Client: How does a small protein grip a surface where long, positively charged side chains surround a patch of aromatic and small hydrophobic ones? That is the problem on RsmD, a 16S rRNA guanine methyltransferase from Bacillaceae, and I have a 64-residue minibinder.

Target: MRIIAGDFKGNRIQPVPNQLTRPTGDKVKESLFQMIGPFFDGGICLDLFAGSGALAIEAISRGMNKAILVDKQPKAISIIHQNVNHLHIQDRVEIYRNDAIRALKAIQKRAIQFDTIFLDPPYHKVSYDKLLYGITSADIVKENGLIICEHDPNTRIEYKDEGYHIWKHEVYSNTTAITILKKGVKDDD

Starting binder: MTEEEREALEAQFDALEEKYKDDDDLAYFMMSGALSRIAFEAKNLDEFLEGAQELMEEYIEALR

Modelled complex:
């Protein structure tokens, strides 16, 4: 797995060994960052199911200032530390071994607001309804900020906060789709 | 670090999680971040335990 663009273009990212979940493919990652970037002028992102850290590291490579990476699995945390150390970006990344919902409660208390939140939960462990309610109610997304949901195409992304709308939806395969929620009113309104 | 030492380290980490699971969410979150870095940097189990002990002393003091 490689960094596609930006300051670390071409560097390898170590994957999490013995993964039960699919890693985000290079074509999906490229399409995503073309939609949300392709480059950033600063900002902070959150990944609540960070895995190897690939999405947040790509965002940093493309110009984001900082990332907070959360994963519950010890092997994922070890791999994130290895990747961040290899790229010398320890001062731009916070790494936490924690449950995603508990992490959201802690983050709410820190009063951090994110430009982008990445969500790729393992299926059947945490529902999108619960995750999205936790994020939107915690007021941790900047105006015009994005929540990026990577999911099975057959999973419906439902949310109840009128302050958000579906900005983009792309299907990449029979197993992979991305739905992007944006905080704020639709441009056509 | 040997596989046995890694397993013992992870068991100690899990025990700390269980012991402090009901603590304030922010305090626990910050502690778990520091602990994961100590676990990554440790060359062996003894080095982890020494770092974790120091961290836990600070954590317990902060909760008073």
């Amino acid at each position: 797995m490689r960094i596609i663009a930006g300051d670390f273009k071409g560097n390898r990212i170590q994957p999490v060994p013995n993964q039960l979940t699919r890693p985000t493919g290079d074509k999906v990652k490229e399409s995503l960052f073309q939609m949300i970037g392709p480059f950033f002028d600063g900002g902070i992102c959150l990944d609540l199911f960070a895995g190897s850290g690939a999405l947040a590291i790509e965002a940093i490579s493309r110009g984001m200032n900082k990332a907070i990476l959360v994963d519950k699995q010890p092997k994922a945390i070890s791999i994130i530390h290895q990747n961040v150390n290899h790229l010398h970006i320890q001062d731009r990344v916070e790494i936490y071994r924690n449950d995603a919902i508990r992490a959201l409660k802690a983050i709410q208390k820190r009063a951090i607001q994110f430009d982008t939140i990445f969500l790729d939960p393992p299926y059947h462990k945490v529902s999108y309804d619960k995750l999205l309610y936790g994020i939107t109610s915690a007021d941790i997304v900047k105006e015009n900020g994005l929540i990026i949901c990577e999911h099975d195409p057959n999973t419906r992304i439902e949310y109840k906060d009128e302050g958000y709308h579906i900005w983009k939806h792309e299907v990449y395969s029979n197993t992979t789709a991305i739905t992007i929620l944006k905080k704020g009113v639709k441009d056509d309104d | 670090m040997t596989e046995e030492e890694r397993e013992a380290l992870e068991a100690q980490f899990d025990a700390l999680e269980e012991k402090y699971k009901d603590d304030d969410d922010l305090a626990y979150f910050m502690m778990s971040g520091a602990l994961s870095r100590i676990a990554f940097e440790a060359k062996n189990l003894d080095e982890f335990l020494e770092g974790a002990q120091e961290l836990m002393e600070e954590y317990i003091e902060a909760l008073r």

Consultant: It has to complement the charges while covering the hydrophobic patch. All structures and binding effects here are computed, not measured. Mutated positions belong to the binder and their contact partners to the target; the parent sequence is the best design so far.

Client: E17, in the first helix, forms a salt bridge with the target's R97. Does E17→Q strengthen binding?

Consultant: Yes, predicted binding strengthens greatly, and this becomes the parent sequence. Q17 hydrogen-bonds to R97's backbone. An amide can donate a hydrogen bond where a carboxylate cannot, which may matter more than another charge, since the binder's D14 already pairs with R97.

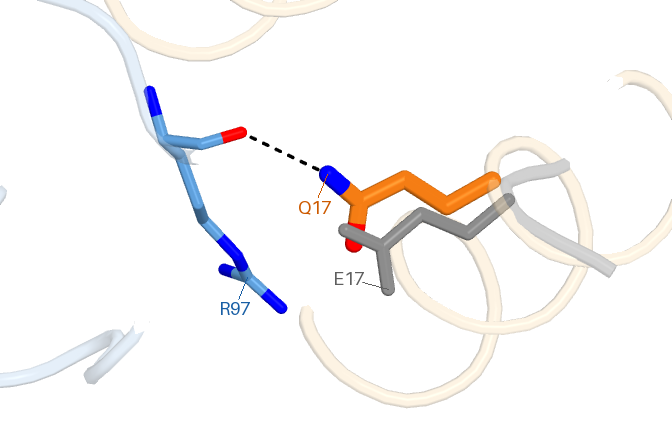
E17→Q beside target R97, with the old side chain gray, the new orange and the target blue. The close-ups each come from a single predicted structure, whose polar contacts are dashed; the discussion ignores those that don't recur across predictions.

Client: Y20 grazes R102, while L16, L49 and G51 make no steady contact. L16→I/Y20→H/L49→Q/G51→A: keep or toss?

Consultant: Keep all four; predicted binding improves. H20 still only grazes R102 and the others stay off the target, so contacts don't explain the gain. Alanine may steady the third helix, but no mutation is isolated.

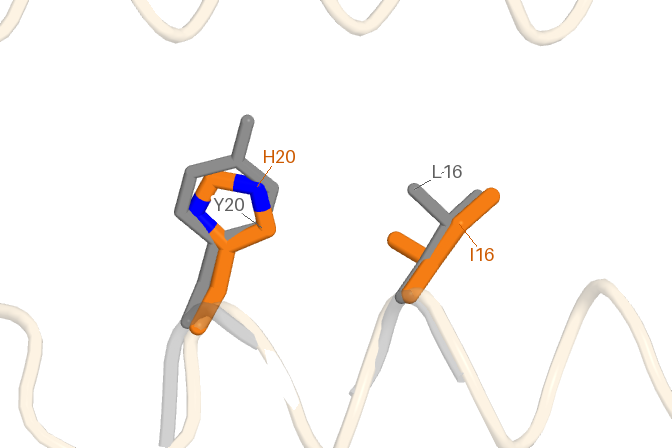
Y20→H and L16→I, with no target residue close enough to draw.

Client: In the second helix, F29 rests against V70, Y96, N98, A103, A106 and I107, and S32 hydrogen-bonds to R97's backbone. Is F29→A/S32→E beneficial, detrimental or neutral?

Consultant: Strongly detrimental in the predictions, with no reliable placement on the target. Alanine may leave a gap, or glutamate may crowd the strand carrying R97.

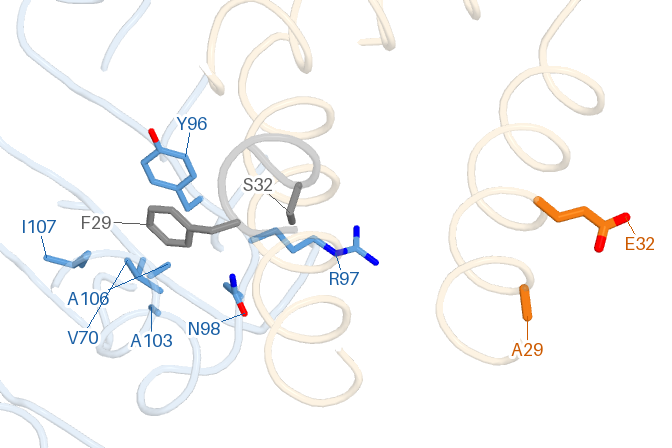
F29→A/S32→E overlaid on the parent's pose, near target Y96, R97, N98 and A106.

Client: I60, in the third helix, has no lasting target contact. Relative to the parent sequence, would I60→E raise or lower binding?

Consultant: Neither; predicted binding is about the same, so I60 stays. E60 also makes no steady contact, which probably explains the indifference.

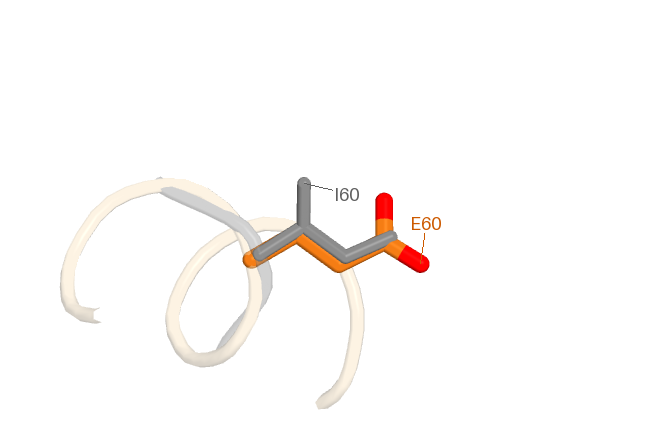
I60→E, with no target residue within drawing range.

Client: F13 leans on R97, K21's backbone hydrogen-bonds to R102, L26 lies against A106, K109 and R110, and G33 brushes I95 and Y96. Is F13→I/K21→E/L26→W/G33→K an upgrade?

Consultant: No, a large predicted downgrade, without a dependable pose. Tryptophan or lysine could overfill space suited to smaller residues, though any of the four may be responsible.

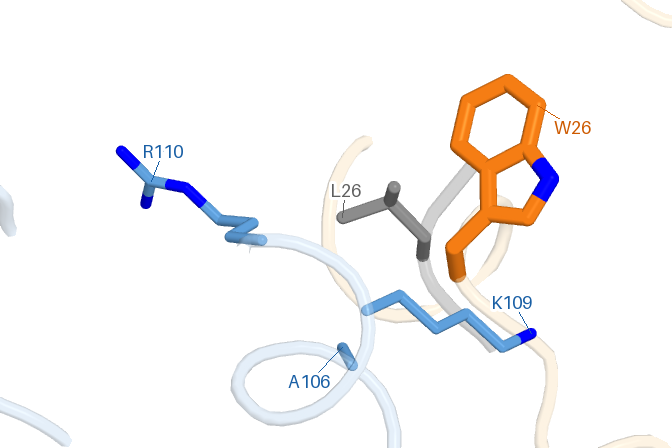
L26→W beside target A106, K109 and R110.

Client: In the loop, D23's backbone hydrogen-bonds to R102 and D24 forms a salt bridge with K109. Does D23→P/D24→H help, hurt or do neither?

Consultant: It hurts badly in the model, leaving the binding position uncertain. Two negative charges disappear beside a basic surface, and proline may also reshape the loop.

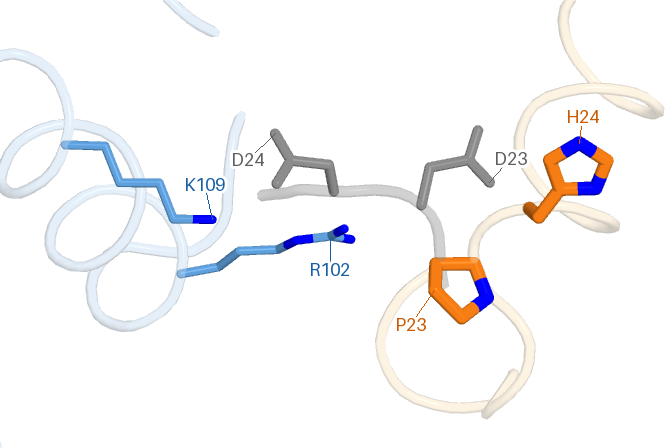
D23→P/D24→H overlaid on the parent's pose, near target R102 and K109.

Client: F40 sits against H81, Q82 and N85 on a target helix. Does F40→Y strengthen binding?

Consultant: No, predicted binding gets weaker, so F40 stays. Y40 still lies against H81 and Q82, but hydrogen-bonds to N85 instead of packing there. That bond may not repay the cost of stripping water from the hydroxyl.

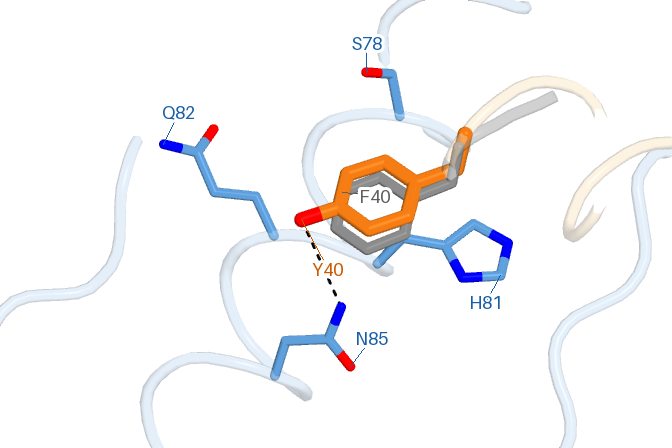
F40→Y beside target S78, H81, Q82 and N85.

Client: K21 and D24 engage R102 and K109, while L26 and F29 meet around A106. K21→Y/D24→Q/L26→Y/F29→A: keep or toss?

Consultant: Toss; predicted binding worsens sharply and no convincing complex emerges. Losing a salt bridge while reshaping the central packing is a plausible cause.

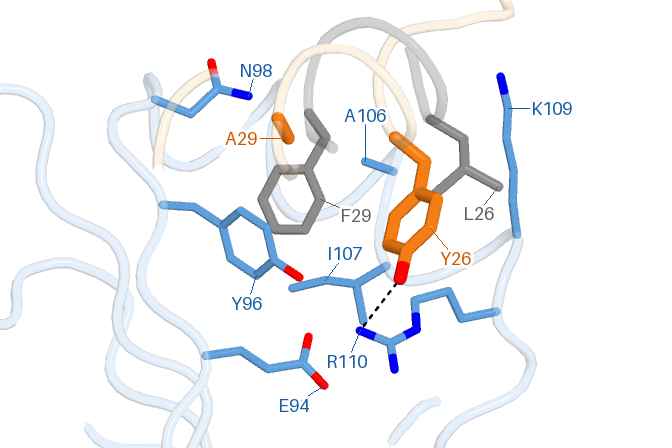
F29→A and L26→Y near target Y96, N98, A106, K109 and R110.

Client: The parent's E10 forms a salt bridge with R97, and Q17 bonds to that arginine's backbone. L26 covers A106, and F40 covers H81. Which label fits E10→K/Q17→R/L26→F/F40→L?

Consultant: Detrimental, by a wide predicted margin, with no trustworthy pose. Two new positive charges near R97 probably repel it, although the packing changes could contribute.

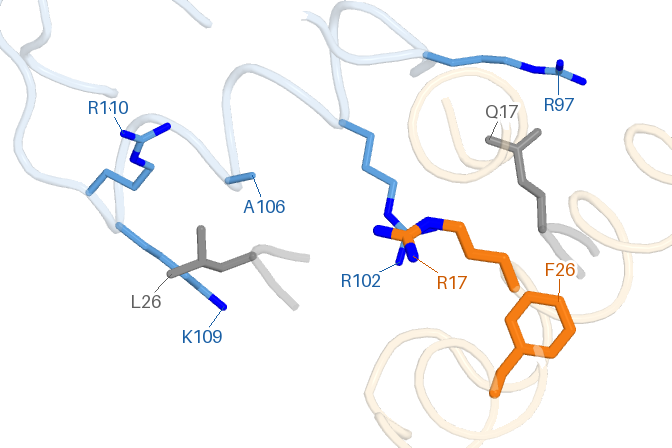
L26→F and Q17→R overlaid on the parent's pose, near target R97, R102, A106 and K109.

Client: D22 skims R102, and D25 pairs with R102 while resting on K105. Q17 bonds to R97, and F29 covers the patch around Y96. Would Q17→R/D22→F/D25→E/F29→Q raise or lower binding?

Consultant: Lower it considerably, the predictions say, and the pose is unresolved. Arginine again brings like charge toward R97, and the longer glutamate may misalign the salt bridge, but their effects can't be separated from the rest.

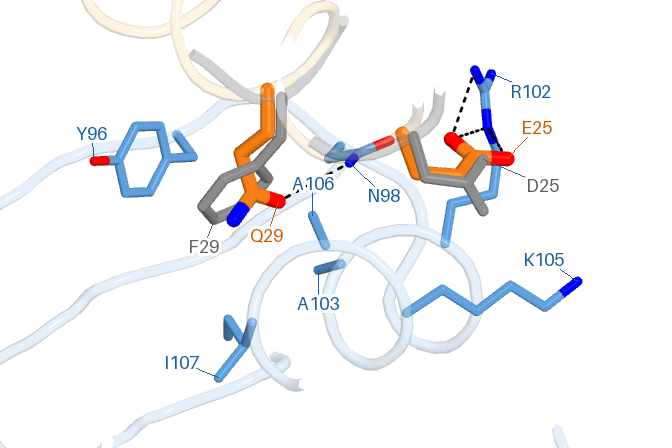
F29→Q and D25→E near target Y96, N98, R102 and K105.

Client: F29 has that broad contact with Y96, N98 and their hydrophobic neighbours, whereas L55 makes no steady contact. Is F29→N/L55→Y an upgrade?

Consultant: Yes, a predicted upgrade, and both join the parent sequence. N29 rests on Y96 and A106 and hydrogen-bonds to N98, while the binder's S32 gains packing against R97. A compact amide may let the helix settle closer. Y55 stays off the target, but could contribute through the fold.

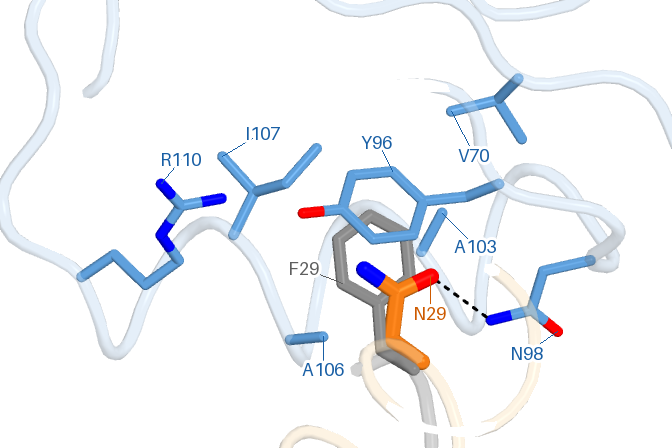
F29→N among target V70, Y96, N98, A103, A106, I107 and R110.

Client: K21 contacts R102 through its own backbone. Rate K21→S: helps, hurts or neutral?

Consultant: It is predicted to hurt severely, with no credible docking. Serine has the same backbone atoms, so contacts don't explain this. Lysine may support the loop's shape, which would also fit the losses in candidates carrying glutamate or tyrosine there.

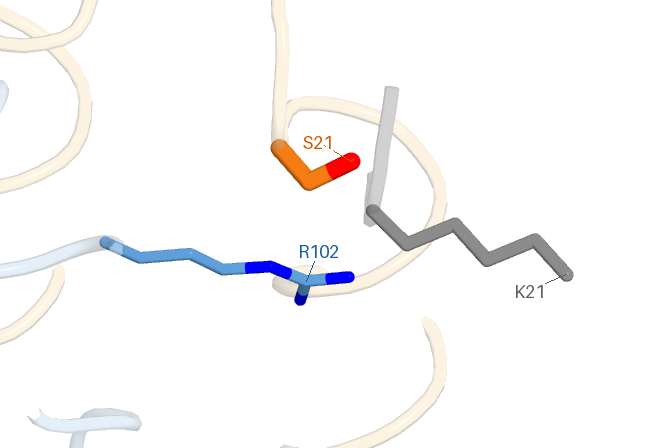
K21→S beside target R102.

Client: D22 skims R102, Y28 lies against N98 and R102, N29 bonds to N98, and S32 to R97's backbone. Does D22→F/Y28→H/N29→D/S32→D strengthen binding?

Consultant: No, modelled binding gets much weaker and the placement is unreliable. The target is basic here, but aspartates at 29 and 32 would probably be partly buried and unable to donate hydrogen bonds. The other mutations may share the blame.

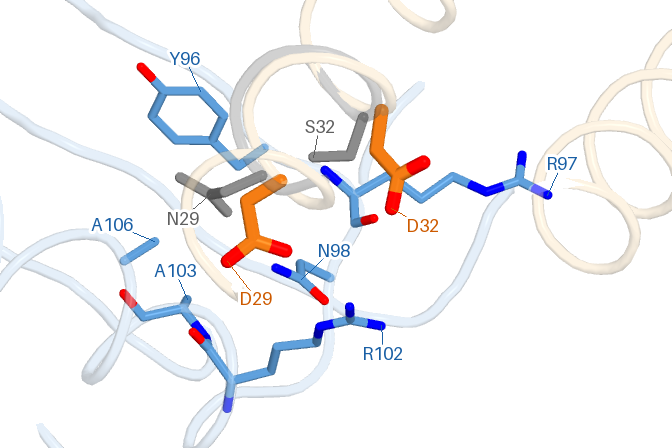
N29→D and S32→D overlaid on the parent's pose, near target Y96, R97, N98 and R102.

Client: L26 rests on A106, K109 and R110, and Y28 on N98 and R102. G33 just reaches I95 and Y96, and R37 just reaches H81. L26→Y/Y28→E/G33→Y/R37→N: keep or toss?

Consultant: Toss; predicted binding falls steeply, without a well-defined complex. A ring replacing glycine could collide with the target strand, while another ring is lost beside R102.

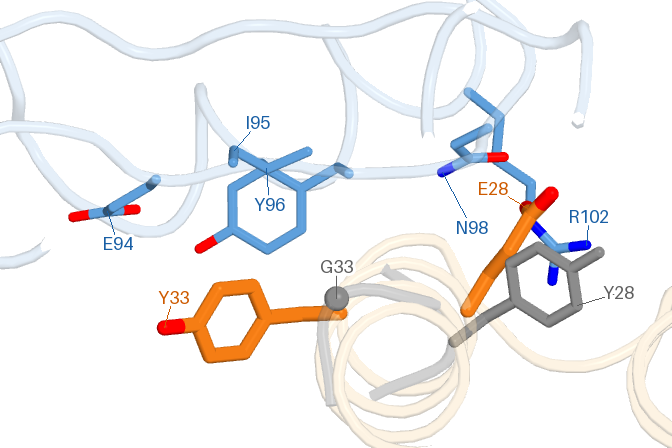
G33→Y and Y28→E overlaid on the parent's pose, near target I95, Y96, N98 and R102.

Client: E10 pairs with R97, and Y28 packs against N98 and R102. Is E10→G/Y28→S beneficial, detrimental or neutral?

Consultant: Heavily detrimental, as computed, with no secure pose. It likely weakens the hold on both arginines at once, and glycine may loosen the first helix.

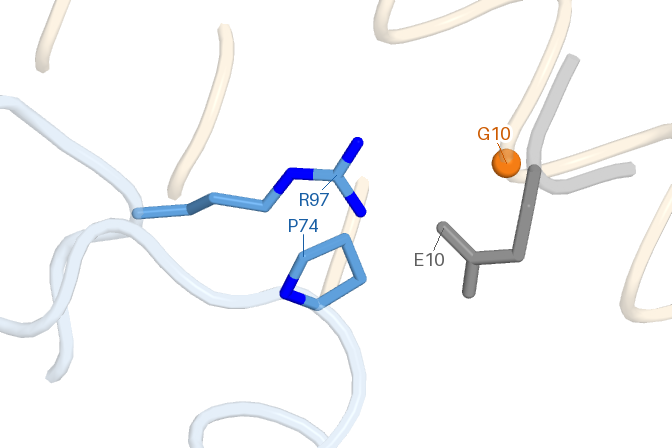
E10→G overlaid on the parent's pose, near target P74 and R97.

Client: Which design comes out best?

Consultant: The one carrying L16→I/E17→Q/Y20→H/F29→N/L49→Q/G51→A/L55→Y. It is predicted to bind far better than the start, with a confidently modelled interface.

Final binder: MTEEEREALEAQFDAIQEKHKDDDDLAYNMMSGALSRIAFEAKNLDEFQEAAQEYMEEYIEALR

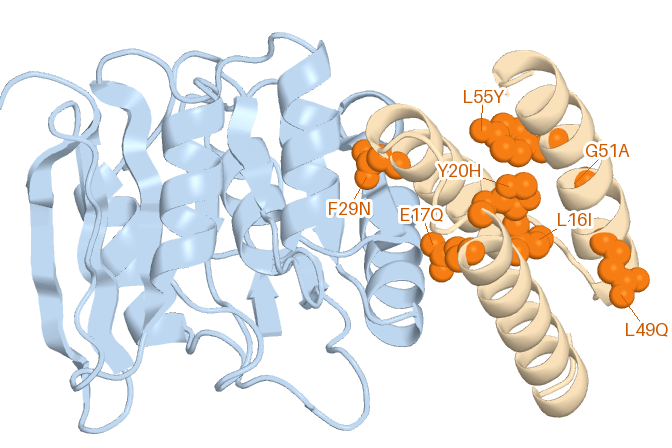
The final complex, with the target pale blue, the binder pale orange and changed side chains as orange spheres.

Client: What does this target want from a binder?

Consultant: The predictions favor surrounding the target's R97 with acids at binder positions 10 and 14, phenylalanine at 13, and neutral hydrogen-bonders, Q17 and S32, that reach its backbone. They favor keeping K21 and D23 in the loop beside R102, with D24 and D25 pairing with K109 and R102.

Along the binder's second helix, the favored design puts L26 on A106, Y28 against R102, N29 beside N98, M30 on Y96, and S36 and F40 at H81.

Single mutations argue against serine at 21 and tyrosine at 40. More tentatively, since the evidence comes from combinations, avoid positive charges near R97, acids at 29 or 32, bulky residues at 26 or 33, and losing the loop's aspartates or the tyrosine at 28.